Student: The target is an ArsR family transcriptional regulator from Akkermansia, and its site spans helices and loops.

Target sequence: MNRSAEIRLAILRDLAHVPDGLLRRDTDIRCRVQLQIVPSPSRAEIEAELKELDALRLITGISNKVTGEMRWRITDAGQAELSNQ

Starting minibinder: SISEEDRELLRLIERRLEHIVKNGGSEDDIEELFFSVKAQFAGSPEAYKELKKLFEKYKKKINN

Co-folded model of the target and the binder:
Amino acid sequence: MNRSAEIRLAILRDLAHVPDGLLRRDTDIRCRVQLQIVPSPSRAEIEAELKELDALRLITGISNKVTGEMRWRITDAGQAELSNQ
Amino acid sequence: SISEEDRELLRLIERRLEHIVKNGGSEDDIEELFFSVKAQFAGSPEAYKELKKLFEKYKKKINN
């Protein structure tokens, strides 16, 4: 499995554990993904994969209007894609 | 009590600590990890106490 795919799967697995109706901060996602992958992905690597997953509509997010910090959740399509892995 | 999310995070951290020790890491590597994750537990004194116990366990492993 290539590194980009490894990071994407780690993001999806992490978000699949978030209860329905809740979002997870990009900082928290980054910490958890960095713990799972060796060598640890950079912030830029993780941001690129978050953007790709968003473009594929496997995750969706909102920004905090004051701080600009993103919060994310998995979509139904993301859950379905994770189940195929 | 400690939330399931904090327990999961503690498990991920322990796996990383095991990796550091297995690959000949230093006490500095362990301290760096501690400072990178400690903020995640700021809202849970019970989980933070467990985090500190976990890090002491692995510091001992390196010093043996």

Where do they meet?

Tutor: The binder's first helix lies against target R24, R32 and the stretch from Q34 to S40; its second reaches target D28 and C31. All structures and binding effects here are computed predictions, not laboratory measurements. Each design makes swaps in the parent sequence, the best binder so far.

Student: Binder L9 touches target R32, R16 hydrogen-bonds to target S40 and the Q34 and I37 backbone, and V37 grazes target C31 and L35. True or false: L9->I, R16->P and V37->A change predicted binding very little.

Tutor: False; it deteriorates sharply, leaving no reliable pose. Proline probably disrupts the first helix and removes those bonds, though no swap is isolated.

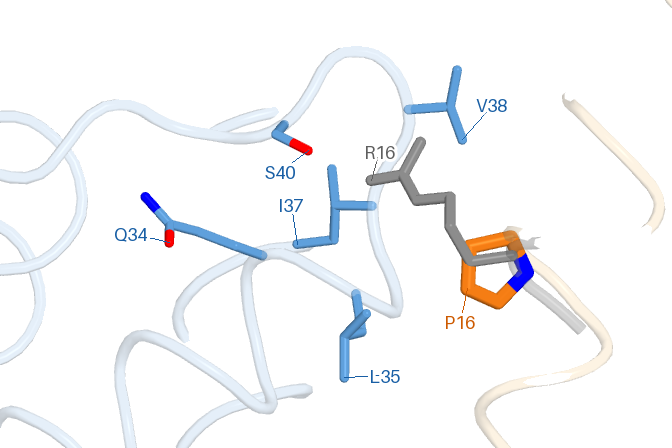
R16->P is overlaid on the parent pose near target Q34, L35, I37 and S40, with the old side chain gray, the new orange and the target blue. Each close-up shows one of several predicted models, with close polar atoms joined by dashes; the discussion ignores those that don't recur across predictions.

Student: Binder R16 also leans on target L35. Does R16->M alone render the binder less effective?

Tutor: Yes, far less in the prediction, with no dependable placement. Methionine is long but lacks arginine's hydrogen-bond donors, suggesting that the polar tip matters.

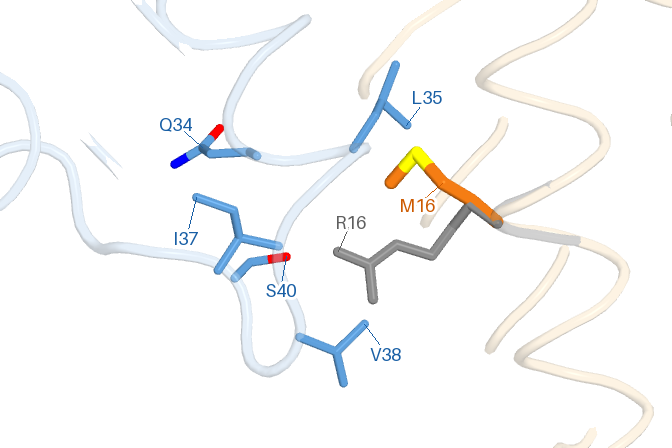
R16->M is overlaid on the parent pose near target Q34, L35 and S40.

Student: Binder H19 touches target V38, while Q40 hydrogen-bonds to target D28 and touches C31. Is binding impaired by H19->Y with Q40->H?

Tutor: Not at all; predicted binding is enhanced, and both carry forward. Y19 still meets V38, while H40 keeps glutamine's contacts and also rests against D28. Either ring may improve the fit.

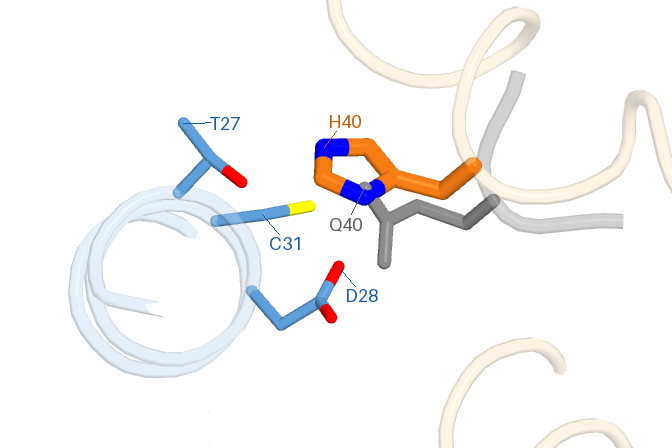
Q40->H is shown beside target T27, D28 and C31.

Student: Binder L9 meets target R32, R16 bonds to the target backbone, and H40 to target D28. True or false: L9->Y, R16->S and H40->F make little difference.

Tutor: False; modelled binding deteriorates greatly, with no settled pose. Serine is probably too short to replace arginine, and phenylalanine's ring cannot hydrogen-bond to D28.

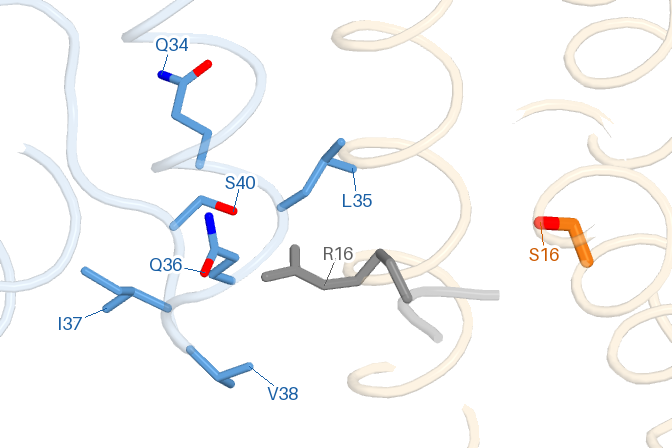
R16->S is overlaid on the parent pose near target Q34, I37 and S40.

Student: Binder E5 forms salt bridges with target R24 and R32, and L9 touches the latter. Do E5->S and L9->F render the binder less effective?

Tutor: Yes, it is predicted to be much less effective, its placement uncertain. Serine gives up the charge pairing, and phenylalanine may crowd R32.

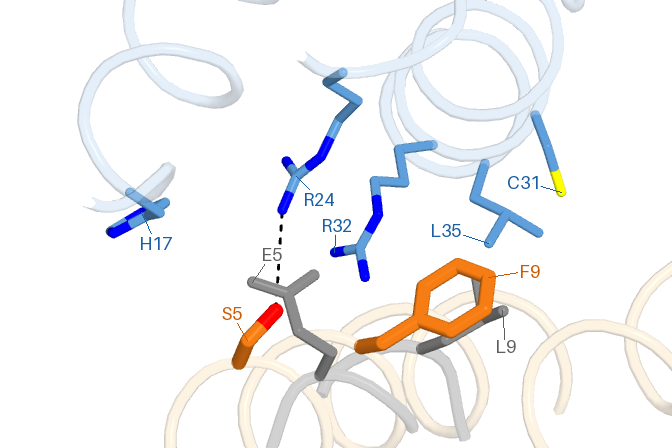
L9->F and E5->S appear with target R24, R32 and L35.

Student: Binder E8 grazes target R32, L9 rests against it, and I13 meets target L35. Is binding impaired by E8->Q, L9->P and I13->R?

Tutor: Yes, severely in the prediction, and no convincing pose emerges. Proline could distort the helix, while arginine puts a charge against hydrophobic L35.

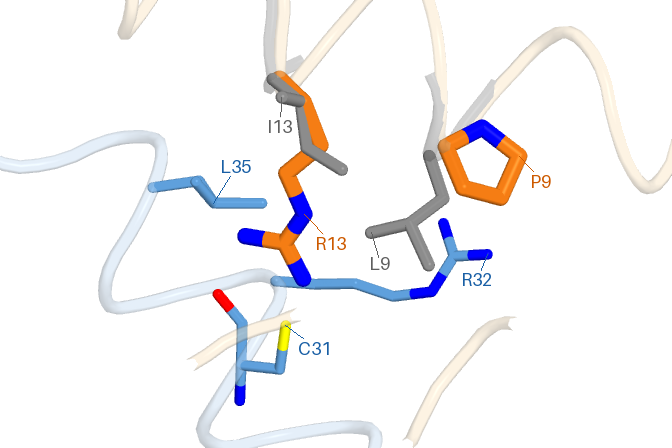
L9->P and I13->R are overlaid on the parent pose near target R32 and L35.

Student: Binder E8 only brushes target R32, while R11 and loop residue S26 have no steady target partner. True or false: E8->R, R11->S and S26->T change binding very little.

Tutor: False; predicted binding improves, and all three join the parent sequence. R8 lies against target H17, which may help; S11 and T26 make no lasting contact. Yet R8 nears positively charged target R24, and binder E5 loses a backbone hydrogen bond to R32, so the contacts explain the gain only partly.

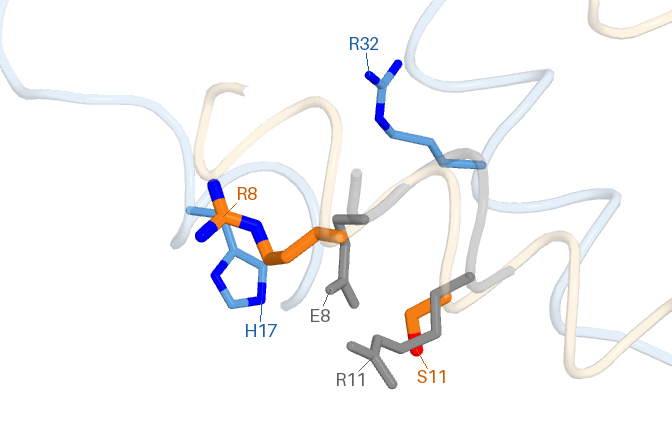
E8->R and R11->S appear with target H17 and R32.

Student: Binder L12 nestles among target R32, L35 and Q36, and L33 skims target L35. Do L12->K and L33->N make the binder less effective?

Tutor: Yes, far less as modelled, with no trustworthy pose. Lysine's charge probably sits badly beside R32, and asparagine might weaken the binder's core.

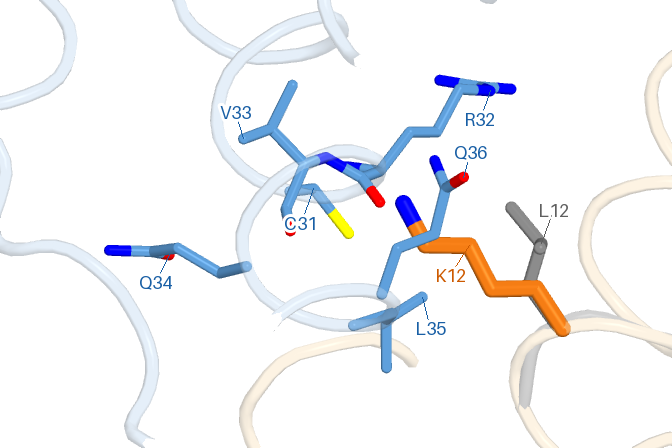
L12->K is overlaid on the parent pose near target R32, L35 and Q36.

Student: Binder R8 meets target H17, L12 fills that same niche, and H40 bonds to target D28. Is binding impaired by R8->V, L12->Y and H40->M?

Tutor: Yes, computed binding is heavily impaired, and the pose is unreliable. Tyrosine may be too bulky, and methionine cannot donate histidine's hydrogen bond.

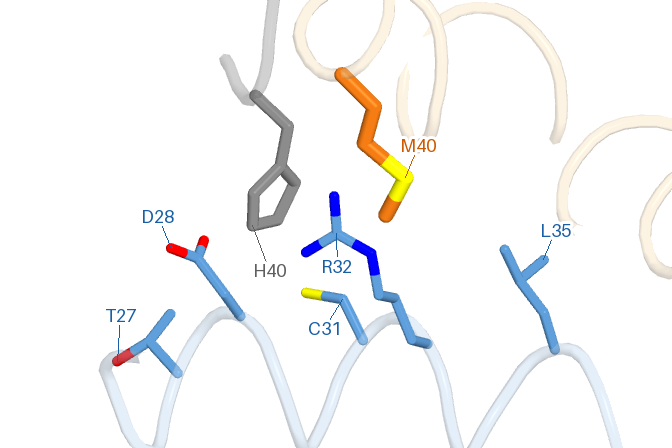
H40->M is shown beside target T27, D28 and C31.

Student: Binder E5 pairs with target R24, Y19 touches target V38, and H40 engages target D28 and C31. True or false: E5->D, Y19->H and H40->T hardly change binding.

Tutor: False; predicted binding deteriorates. D5 bridges target R24 and R32, and H19 still meets V38, but T40 only skims D28 and C31. The lost hydrogen bond and packing may be responsible.

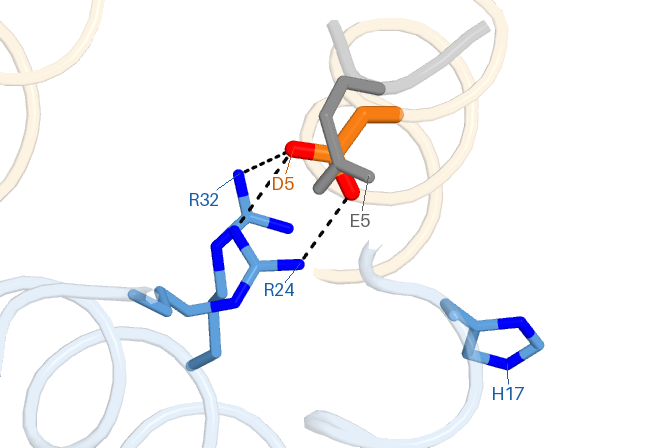
E5->D appears with target H17, R24 and R32.

Student: The parent sequence still has E5 paired with target R24. Does E5->D alone render the binder less effective?

Tutor: No, it is predicted to be far more effective, and D5 is kept. The shorter side chain pairs with both target R24 and R32, probably positioning its charge better. The previous design's loss therefore points to Y19->H, H40->T or both.

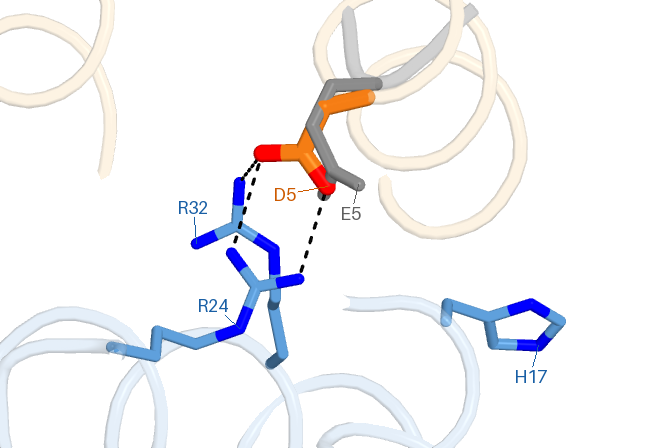
E5->D alone appears with target H17, R24 and R32.

Student: Binder R8 touches target H17, while L9 and L12 share target R32. Is binding impaired by R8->N, L9->Y and L12->V?

Tutor: Yes, modelled binding falls steeply, without a clear pose. Valine may underfill leucine's niche and tyrosine may crowd R32, but their effects cannot be separated.

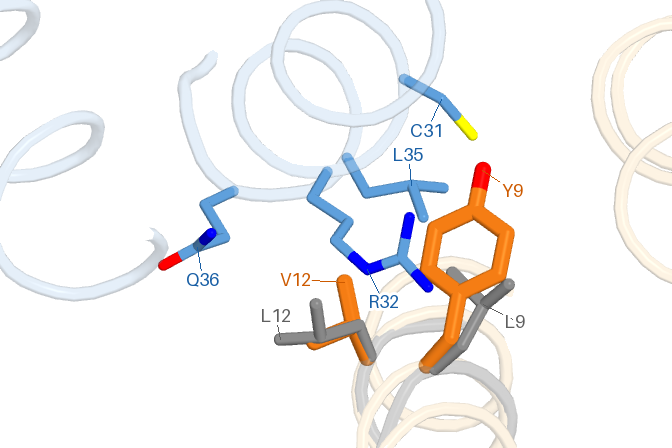
L12->V and L9->Y are overlaid on the parent pose near target R32, L35 and Q36.

Student: Binder D5 bridges both target arginines, R16 bonds to the target backbone, and H40 to target D28. True or false: D5->E, R16->L and H40->L change binding very little.

Tutor: False; predicted binding deteriorates greatly, with no secure placement. Glutamate reverses a favorable swap, and the leucines presumably forfeit hydrogen bonds on both helices.

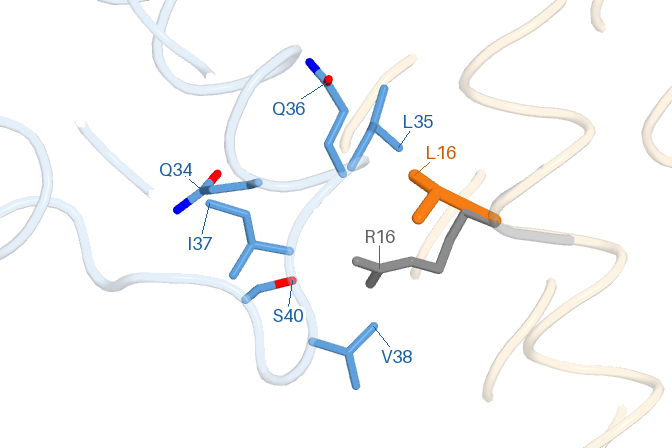
R16->L is overlaid on the parent pose near target Q34, I37 and S40.

Student: With binder D5 and R16 holding those same partners and Y19 against target V38, do D5->S, R16->E and Y19->D make the binder less effective?

Tutor: Yes, much less by prediction, and no credible pose remains. Likely, serine loses the salt bridges, glutamate cannot donate to backbone carbonyls, and aspartate suits hydrophobic V38 poorly.

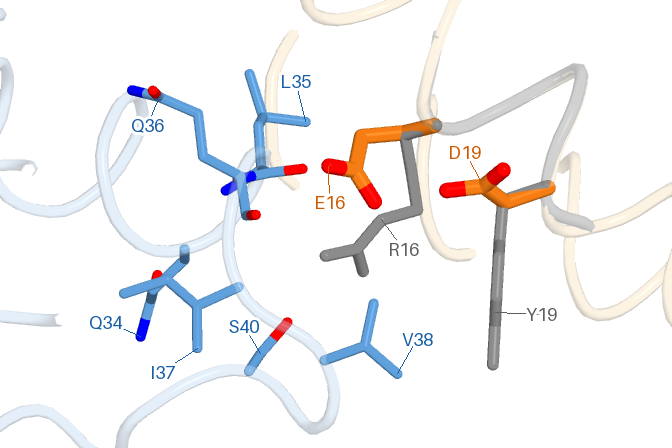
R16->E and Y19->D are overlaid on the parent pose near target Q34, I37, V38 and S40.

Student: Binder S36, in the second helix, has no consistent target contact. Is binding impaired by S36->M?

Tutor: No, predicted binding is preserved at about the same level, and the parent sequence keeps serine. M36 reaches target C31 and Q34, but that extra contact apparently adds little.

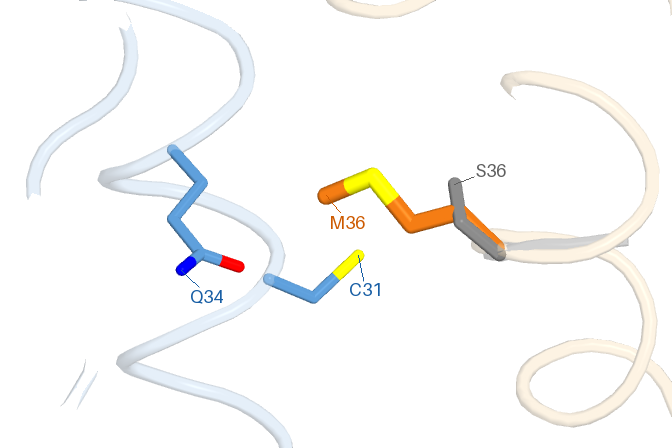
S36->M is shown beside target C31 and Q34.

Student: Binder D5 pairs with target R24 and R32, and L12 meets target R32, L35 and Q36. True or false: D5->E with L12->F makes little difference.

Tutor: False; computed binding deteriorates sharply, leaving the pose in doubt. Losing aspartate probably hurts already, so any crowding by phenylalanine remains conjecture.

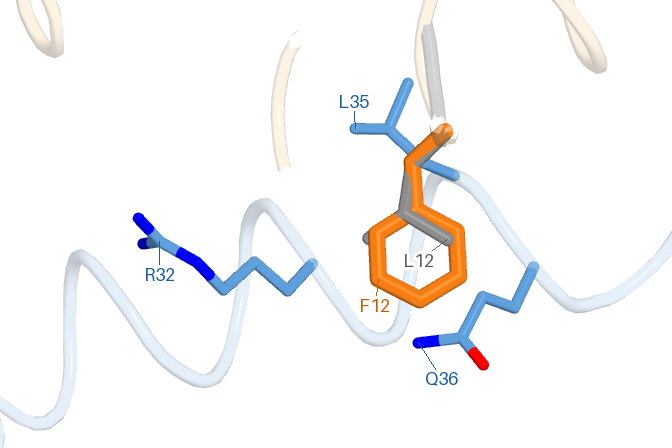
L12->F is overlaid on the parent pose near target R32, L35 and Q36.

Student: Binder L9 rests against target R32. Does L9->T render the binder less effective?

Tutor: Yes, far less in the prediction. T9 still touches R32, so the contacts don't explain it. Threonine may cover less surface or favor the helix less.

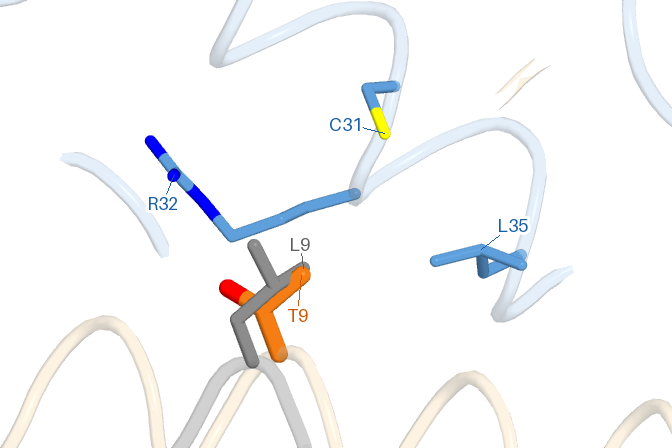
L9->T appears with target C31, R32 and L35.

Student: Which design is best overall?

Tutor: The one carrying E5->D, E8->R, R11->S, H19->Y, S26->T and Q40->H. It is predicted to bind far better than the start, with a confidently modelled interface.

Its sequence: SISEDDRRLLSLIERRLEYIVKNGGTEDDIEELFFSVKAHFAGSPEAYKELKKLFEKYKKKINN

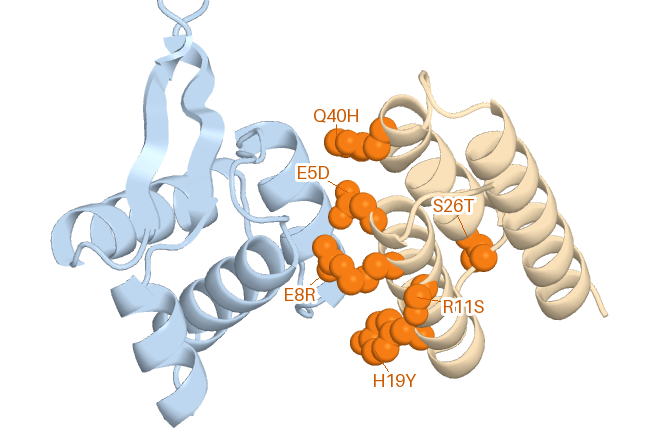
The final complex shows the target pale blue, the binder pale orange and the changed side chains as orange spheres.

Student: What does this target want from a binder?

Tutor: The predictions favor aspartate at binder position 5 for target R24 and R32, leucine at 9 against R32, and arginine at 16 to hydrogen-bond with target S40 and the Q34, L35 and I37 backbone. Single swaps support each.

Less directly, combined swaps favor aliphatic binder L12 and I13 against target L35, a hydrogen-bonding ring at H40 for target D28, aromatic Y19 on target V38, and long R8 against target H17. The predictions argue against prolines in the first helix, charges or aromatic bulk in place of its interface leucines, and any loss of binder R16's hydrogen bonds.